Side-chain changes in an antibody Fv against a bacterial archease domain

The surface this Fv covers, on a bacterial archease domain-containing protein, is made of strands, their neighbouring loops and short stretches of helix. It mixes nonpolar side chains with charged ones, many of them glutamates.

Target sequence: MSFYESIDDITADAGIRVRGSSVEEVICKAILATFNEITNIEVIEPEEEYILEVRSSLPYSLADIINEALVLHESKGFVAKECHVLELKEHLLRVKLKGGRFDPAKNESRLVIKAATYHRLRLEKEDGSYVAEVIFDI

Starting design: VH: QVQLVQSGAEVKKPGASVKVSCKASGYTFTKFIMHWVRQAPGQGLEWMGRINPYYGTTKYAPRLQDRVTMTRDTSTSTVYMELSSLRSEDTAVYYCARDDGLGFDYWGQGTTVTVSS VL: DVVMTQSPLSLPVTLGQPASISCKSSQSLLDSSGNNQLNWFQQRPGQSPRRLIYWASNRDSGVPDRFSGSGSGTDFTLKISRVEAEDVGVYYCMQDYRYPFTFGQGTRLEIK

Predicted complex (target, then binder):
């Protein structure tokens, strides 16, 4: 089973929906799903590690942290394979990402993602579970 | 400045309905879940349910789900809670509360609803 | 429903002395990432509740550092290191892990 759902519905929005049993799990799934929309992360070797931090609040910090990760992708070719939330507080989200470099000769090219947007952005608590949606600018 | 401003006090007879409003300002209304919580005189707090203001989707406390309806108007940044078939036990102060994903960070001033014959 | 039990229900305290409030849940509030879905609120006389603590131990913005939360799983504590006159009111714990969300009965803190 896939760890996330792609959004490609009748509204023509592109994005992802993730579910988890904690807020931190959902944040990491959203980051990894973003990169899996770019390329198949299963084949990425986690050779590099980065710590990213944003000083915004949920739900905005979910999009903001994804955008920091996308900056690494744009500048260094980074693709996240593993994610761990280091700290989450009212005005702080800090994550550790492990991953590798995108190789156009070997790695599948799926979407070009310019940004995570605030459009339809949500992280919602349910009954012992959480759901998030992120819509992309492509 | 985040503010939640509720409608004024109501006096109702048993069997009537009441609709309380909660107008949000100082933030993007559709990004945060809104909850309703009530407090009977001299009693503790009871969660009634919540609404997602973007989608309008709701979840209600099982004790109240057959009598409570929550709605919103995104053009006025306002949520509504309607409680039907009122009883004297529904006499309470009703609060709206915003959920920041970590808990209830801002509360309205409360609306007193009195149900008496 | 998750039952939240507070003790004591009434807490008279001398100004400047510490206060401690217990909250116990009938089920674990610990999520899969090790965070406890437990909140503390203060309700001053005639006012709305105000968030003090989220995730059992994180102090909300603007809450004095004399307030602290601790505990995990089913047992939680709110402490006030030095009670001040403005601390008079009712204190509630709340779980926001399982529907319906539920509150403790409240602890009325007063100055003796």
């Amino acid at each position: 089973m896939s760890f996330y759902e792609s959004i490609d519905d009748i509204t023509a929005d592109a994005g992802i929906r993730v579910r988890g049993s904690s807020v931190e799990e959902v944040i990491c799934k959203a980051i990894l799903a973003t990169f899996n929309e770019i390329t198949n992360i299963e084949v990425i070797e986690p050779e590099e590690e980065y710590i990213l931090e944003v000083r915004s609040s949920l739900p905005y910090s979910l999009a903001d942290i994804i955008n920091e990760a996308l900056v690494l992708h744009e500048s260094k070719g980074f693709v996240a394979k593993e994610c761990h939330v280091l700290e989450l507080k009212e005005h702080l989200l800090r994550v550790k990402l492990k991953g590798g470099r995108f190789d156009p000769a070997k790695n599948e090219s799926r979407l070009v993602i310019k940004a995570a947007t605030y459009h339809r952005l949500r992280l919602e608590k349910e009954d012992g579970s959480y759901v998030a949606e992120v819509i992309f600018d492509i | 400045q985040v503010q939640l401003v509720q409608s004024g006090a109501e006096v109702k007879k048993p069997g009537a309905s009441v609709k309380v409003s909660c107008k949000a300002s100082g933030y993007t209304f559709t990004k945060f879940i809104m909850h309703w919580v009530r407090q009977a005189p001299g009693q503790g707090l009871e969660w009634m349910g919540r609404i997602n203001p973007y989608y309008g989707t709701t979840k209600y406390a099982p004790r109240l789900q057959d009598r409570v309806t929550m709605t919103r108007d995104t053009s006025t940044s306002t949520v509504y809670m309607e409680l039907s078939s009122l009883r004297s036990e529904d006499t309470a102060v009703y609060y709206c509360a915003r959920d920041d994903g970590l808990g209830f960070d801002y509360w309205g001033q409360g609306t007193t609803v009195t149900v008496s014959s | 429903d998750v039952v939240m039990t507070q003790s004591p229900l009434s807490l008279p305290v001398t100004l400047g002395q510490p206060a401690s409030i217990s909250c116990k849940s009938s089920q674990s509030l610990l999520d899969s990432s090790g965070n406890n879905q437990l909140n503390w609120f203060q309700q001053r006389p005639g006012q709305s509740p105000r968030r003090l603590i989220y995730w059992a131990s994180n102090r909300d913005s603007g809450v004095p550092d004399r307030f602290s939360g601790s505990g995990s799983g089913t047992d939680f504590t709110l402490k006030i290191s030095r009670v001040e006159a403005e601390d008079v009111g009712v204190y509630y714990c709340m779980q926001d892990y399982r529907y319906p969300f539920t509150f403790g009965q409240g602890t009325r803190l007063e100055i003796k």

Numbering is sequential along each chain and follows no antibody scheme. Binder residues are marked VH or VL, and unmarked residues belong to the target. All structures and shifts in binding described here come from computation, not experiment.

In the starting model, our first lead, CDR-H1 lies against Pro59 and Tyr60, CDR-H2 reaches Arg120 and Glu124, and CDR-H3 sits by Leu58 and Glu90. VL covers Ser21 to Glu24, Leu88, Glu90 and the turn from Lys125 to Gly128.

Round 1. VH Gly101Glu and VL Tyr54Glu together come out far behind in the prediction. In the current lead, the CDR-H3 glycine just grazes Val23 and Lys125, while the framework tyrosine rests on Glu90 and hydrogen-bonds to its backbone. The variant cannot be placed reliably on the target. Adding acids against an acidic surface may be the trouble, but neither change can be blamed alone, and both are dropped.

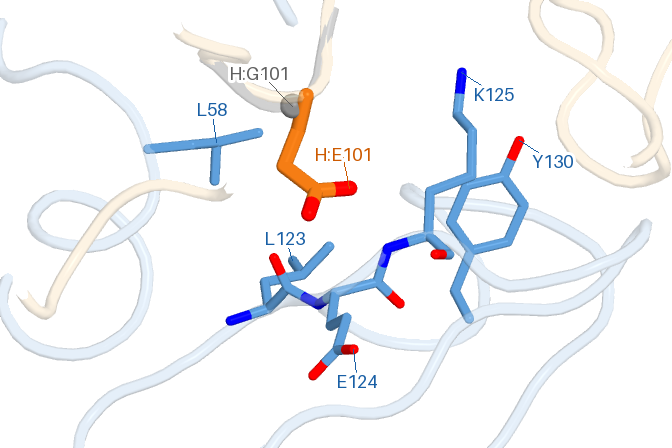
VH Gly101Glu laid onto the earlier pose, with the old residue in gray, the new in orange, and target Leu58, Leu123, Glu124, Lys125 and Tyr130 in blue. These views use one predicted model apiece and draw its polar contacts as dashes; only those that persist from model to model count as bonds in the text.

Round 2. VL Tyr97Asp, in CDR-L3, is expected to reduce affinity sharply. The tyrosine lies against Gly128, and their backbones share a hydrogen bond. The aspartate instead forms a salt bridge with Lys76 in a shifted pose, which separates VH Lys31 from Tyr60 and breaks the bonds from VH Arg50 to Glu124 and VH Tyr55 to Arg120. The new ion pair apparently cannot repay that disruption, so the tyrosine stays.

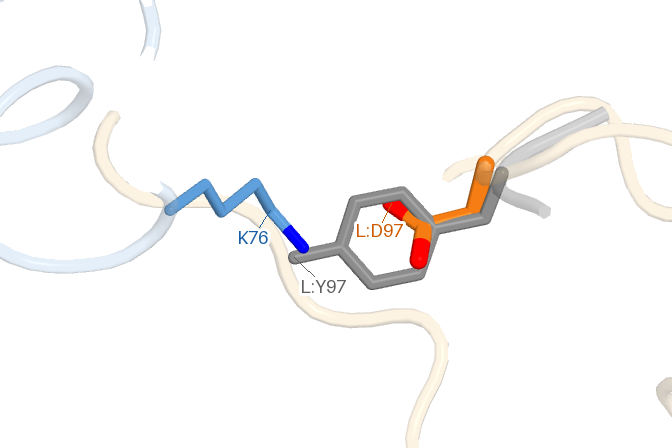
VL Tyr97Asp beside target Lys76, with the old binder laid onto the new pose.

Round 3. VL Ser33Asn, in CDR-L1, is predicted to impair binding severely. The serine hydrogen-bonds to Ser22 and leans on Glu24. Asparagine keeps the Glu24 contact and moves its hydrogen bond there, while VL Asp31 comes away from Ser22. The larger side chain may fit awkwardly, but these modest differences do not explain so large an effect. The current lead stands.

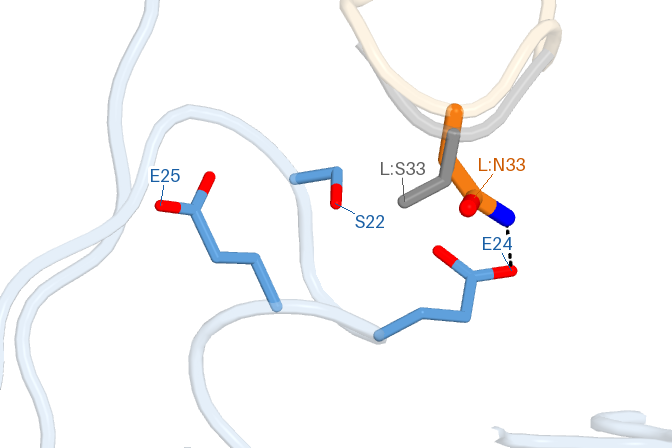
VL Ser33Asn with target Ser22, Glu24 and Glu25.

Round 4. With VL Asn58Tyr and VL Ser61Asn, both in CDR-L2, the Fv is far less likely to bind, by the model. Beforehand, VL Asn58 only brushes Leu88 and Lys89, and the backbone of VL Ser61 hydrogen-bonds to Glu90. No trustworthy pose emerges for the variant, so the cause and each change's share remain unclear. Neither is kept.

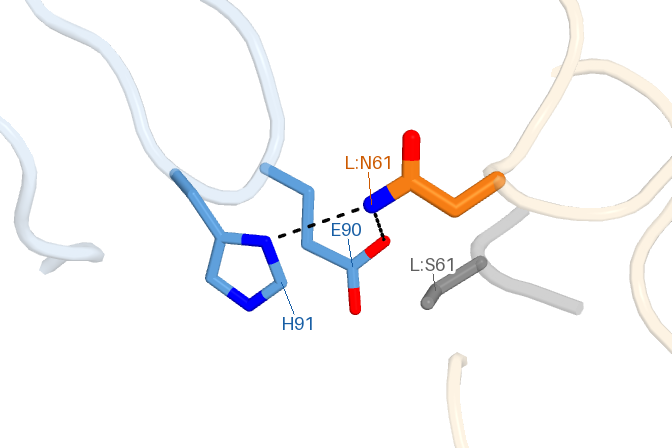
VL Ser61Asn near target Glu90 and His91.

Round 5. VH Asp100Asn, in CDR-H3, is predicted to improve binding. The aspartate holds a negative charge close to Glu90, whereas the similarly sized, neutral amide hydrogen-bonds to it. Relief of repulsion is the likely benefit. It comes despite the loss of hydrogen bonds from VH Tyr55 to Arg120 and VL Ser61 to Glu90, and despite VH Asp105 now lying near Glu90. This variant becomes the current lead.

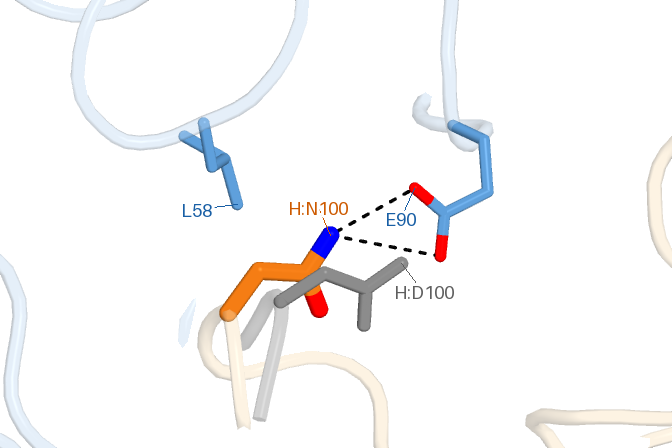
VH Asp100Asn with target Leu58 and Glu90.

Round 6. For VH Leu102His, the predicted effect is strongly negative. This CDR-H3 leucine sits against Leu58 and Glu90, and with histidine the model finds no dependable arrangement of the complex. A polar, flat ring is probably a poor substitute for an aliphatic side chain next to Leu58. Leucine is retained.

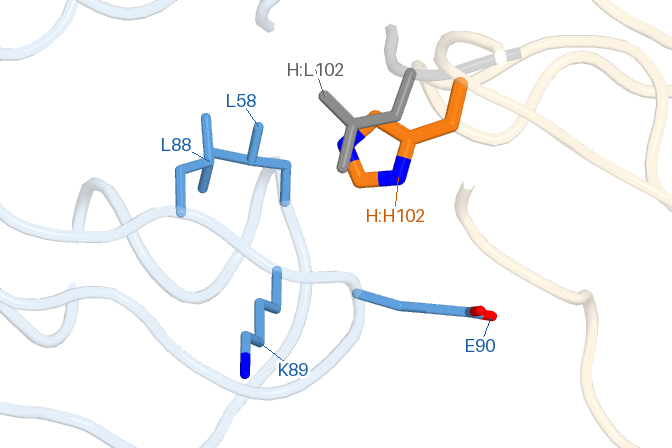
VH Leu102His among target Leu58, Leu88, Lys89 and Glu90.

Round 7. VH Gly101Val comes out ahead in the prediction. Where glycine hardly reaches Val23, Lys125 and Tyr130, valine nestles against Val23, Leu58 and Leu123. It seems to fill a hydrophobic hollow, outweighing the lost packing of VH Lys31 on Pro59 and VL Asp96 on Lys125. Such a lining would also be unfriendly to the glutamate of round 1. Valine joins VH Asn100 in the current lead.

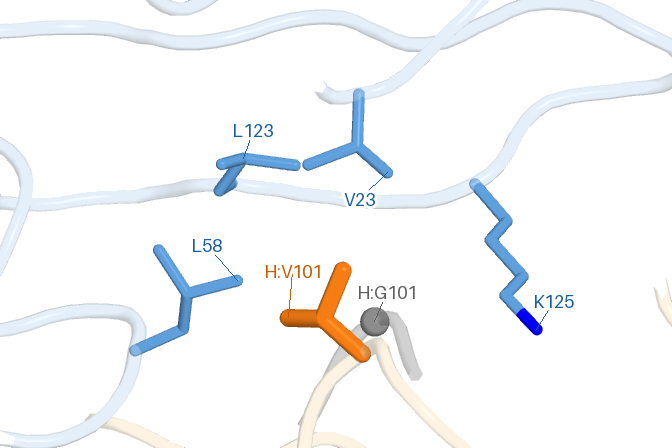
VH Gly101Val with target Val23, Leu58, Leu123 and Lys125.

Round 8. VH Lys31Ile combined with VH Asn100Ser is expected to enhance affinity. The CDR-H1 lysine lies along Tyr60 and Tyr118, bonding to the latter's backbone; isoleucine instead contacts Pro59, Tyr60 and Leu121. VH Thr28 gains packing and hydrogen bonds with Tyr60, while VH Tyr55 leaves Arg122. The serine preserves the asparagine's hydrogen bond to Glu90. Better nonpolar fit around Tyr60 is a plausible reason, though neither change is tested alone. Both are carried forward.

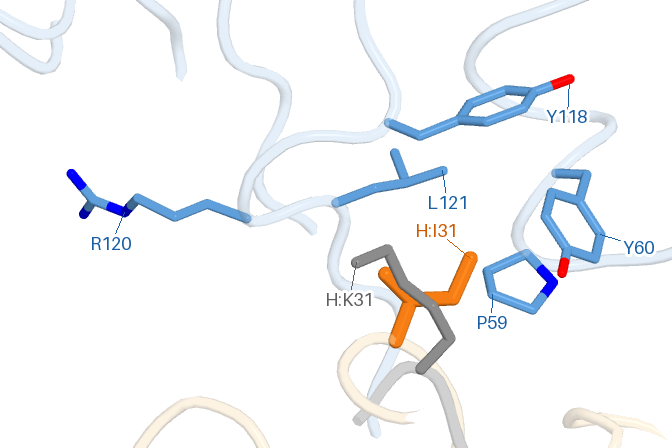
VH Lys31Ile with target Pro59, Tyr60, Tyr118, Arg120 and Leu121.

Round 9. VH Arg50Gln, in CDR-H2, comes out level with the current lead in the prediction. Arginine forms a salt bridge with Glu124, while glutamine makes only glancing contact with Glu124 and Lys125. The bridge seems to add little, perhaps because the cost of desolvating the charges offsets their attraction. Arginine stays.

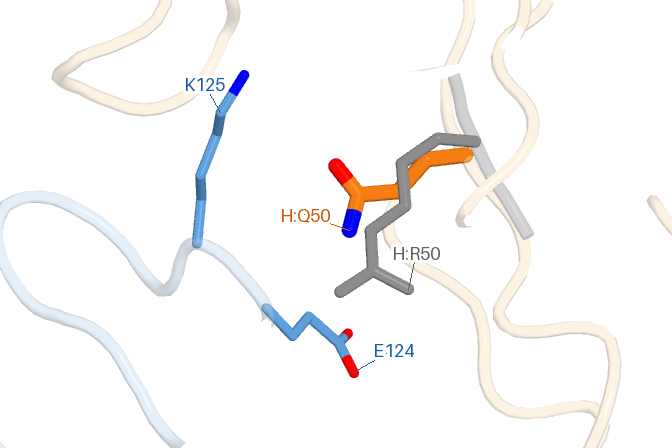
VH Arg50Gln beside target Glu124 and Lys125.

Round 10. VH Gly103Ala leaves predicted binding about the same. Neither residue makes a lasting contact with the target from this CDR-H3 position. Nearby, VH Val101 loses a backbone hydrogen bond to Lys125 and VH Leu102 comes off Glu90, without evident cost. The extra methyl group appears tolerated but is not adopted.

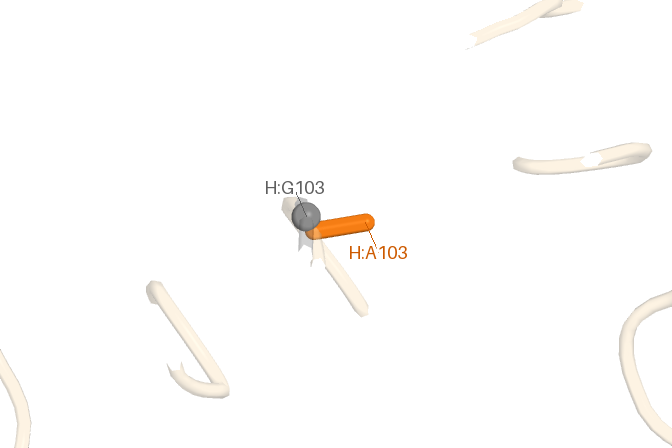
VH Gly103Ala, with no target residue near enough to draw.

Round 11. The predicted effect of VL Tyr54Asn is roughly neutral. Tyrosine covers Lys89 and Glu90 and bonds to the Glu90 backbone, whereas asparagine scarcely reaches that glutamate. Glu90 loses its contacts with VH Ser100 and VH Leu102, but regains the backbone bond from VL Ser61 and is no longer close to VH Asp105. These shifts may cancel, and the current lead is unchanged.

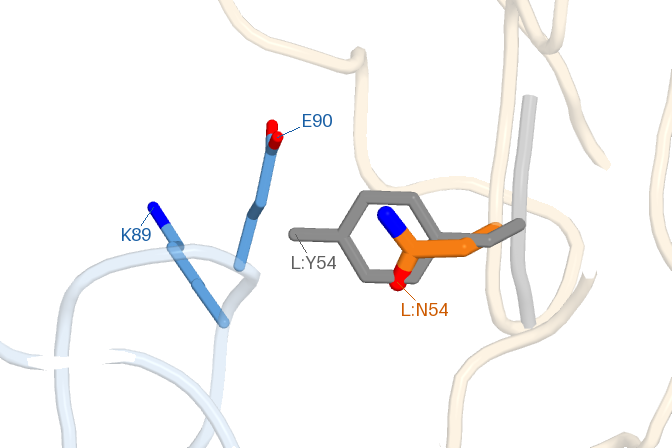
VL Tyr54Asn with target Lys89 and Glu90.

Round 12. With VL Asp31Ser, in CDR-L1, the Fv is about as likely to bind, by the model. Aspartate rests on Ser22, while serine only skims Ser21 and Ser22. VL Ser33 switches its hydrogen bond from Ser22 to Glu24, and VL Trp55 also meets Glu24. Similar losses at Ser22 accompany round 3, which suggests they do not explain that result by themselves. The change is set aside.

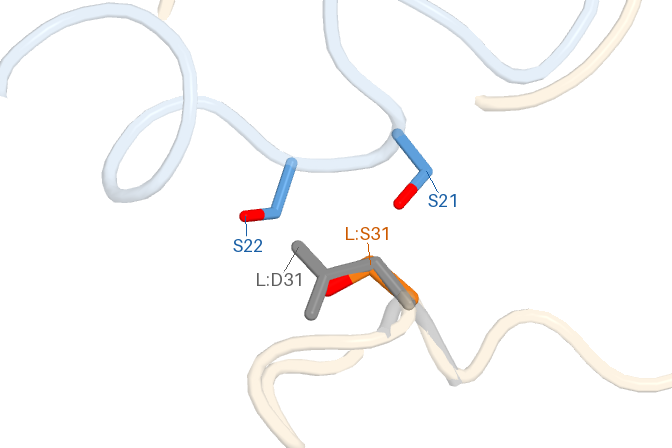
VL Asp31Ser near target Ser21 and Ser22.

Round 13. VL Tyr97Arg is expected to leave affinity much as it is. Arginine gives up the tyrosine's packing on Gly128 but still hydrogen-bonds to that backbone. VH Tyr55 returns to Arg122, while the bonds from VH Val101 to Lys125 and VL Arg98 to Asp127 disappear. Set beside round 2, this suggests that staying anchored at Gly128 matters more than having a ring. The current lead keeps tyrosine.

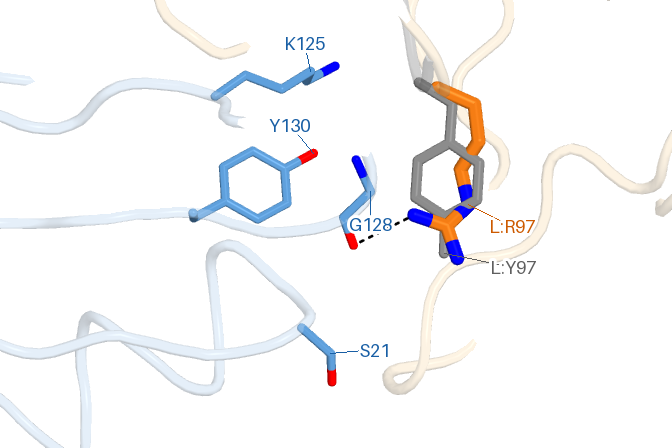
VL Tyr97Arg with target Ser21, Lys125, Gly128 and Tyr130.

Round 14. VL Asn35Asp, in CDR-L1, is predicted neither to improve nor to impair binding appreciably. A hydrogen bond to Glu24 gives way to a close approach of like charges, with VL Asp31 also near that glutamate. VL Trp55 gains contact with Glu24, and VH Val101 loses Val23. The contacts do not explain the tolerance, though solvent may screen the charges. Asparagine remains.

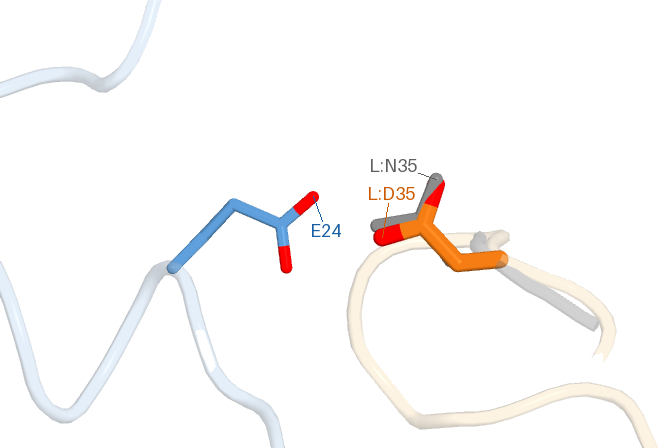
VL Asn35Asp beside target Glu24.

Round 15. VL Tyr54Phe with VL Arg98Leu finishes about even in the prediction. Phenylalanine still covers Lys89 and Glu90 but lacks the hydroxyl to bond to the backbone. In CDR-L3, leucine gives up the arginine's hold on Asp127 and Gly128. Among other shifts, VH Lys59 gains a salt bridge with Asp127, and VL Ser61 replaces VH Ser100 in bonding to Glu90. Neighbours may thus compensate, but neither change is carried forward.

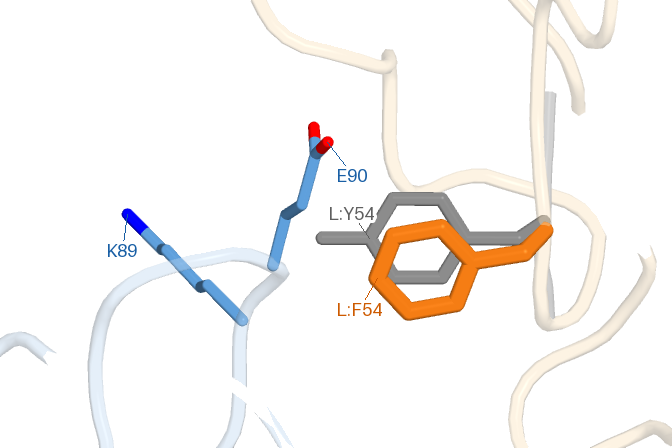
VL Tyr54Phe with target Lys89 and Glu90.

Round 16. VL Tyr54Gly makes essentially no difference to expected affinity. The tyrosine's contacts with Lys89 and Glu90 vanish, as do the hydrogen bonds from VH Ser100 to Glu90 and VH Val101 to Lys125. Meanwhile VH Val101 settles against Lys125 and Tyr130, and VH Leu102 trades Lys89 for Leu88. The ring looks dispensable, possibly because CDR-H3 repacks. The current lead stands.

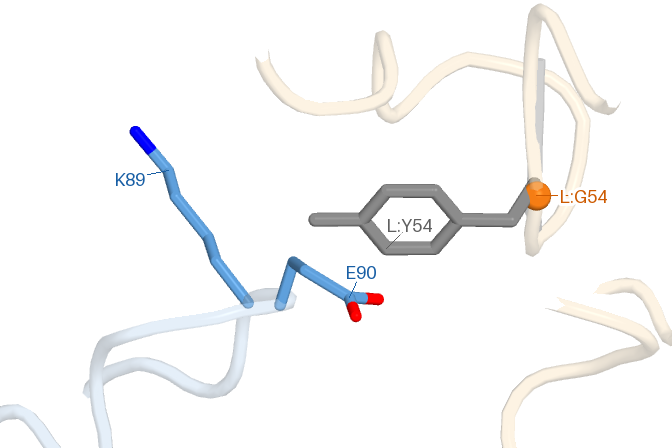
VL Tyr54Gly near target Lys89 and Glu90.

The best design overall is the lead from round 8, which comes out far ahead of the start in the prediction and has a confidently modelled interface. It carries VH Lys31Ile, VH Asp100Ser (by way of asparagine) and VH Gly101Val, with VL unchanged.

Final design: VH: QVQLVQSGAEVKKPGASVKVSCKASGYTFTIFIMHWVRQAPGQGLEWMGRINPYYGTTKYAPRLQDRVTMTRDTSTSTVYMELSSLRSEDTAVYYCARDSVLGFDYWGQGTTVTVSS VL: DVVMTQSPLSLPVTLGQPASISCKSSQSLLDSSGNNQLNWFQQRPGQSPRRLIYWASNRDSGVPDRFSGSGSGTDFTLKISRVEAEDVGVYYCMQDYRYPFTFGQGTRLEIK

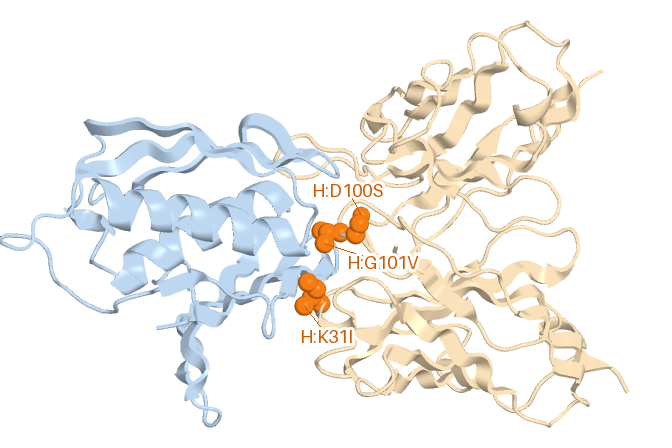
The final complex, with the target in pale blue, the binder in pale orange and the side chains that differ from the start as orange spheres.

Against this target, the predictions favor nonpolar packing from the VH loops. They prefer a compact hydrophobic residue such as valine at VH 101, facing Val23, Leu58 and Leu123, and leucine over histidine at VH 102. At VH 100 they favor a small, neutral, polar side chain beside Glu90. Removing the charge probably counts for more than the hydrogen bond, which several variants lose without penalty. Isoleucine at VH 31, against Pro59, Tyr60 and Leu121, is favored in combination with VH Ser100.

On VL, the predictions favor keeping serine at position 33 and a residue at 97 that holds the Gly128 backbone, as tyrosine and arginine both do. They are largely indifferent to the changes tried at VH 50 and 103 and VL 31, 35 and 98, and to neutral replacements at VL 54, so a visible contact is not always a needed one. They argue against acids at VH 100 and VL 97, histidine at VH 102 and asparagine at VL 33. Two combinations, judged only as pairs, are also best avoided on the model's evidence: glutamates at VH 101 and VL 54, and VL Asn58Tyr with VL Ser61Asn.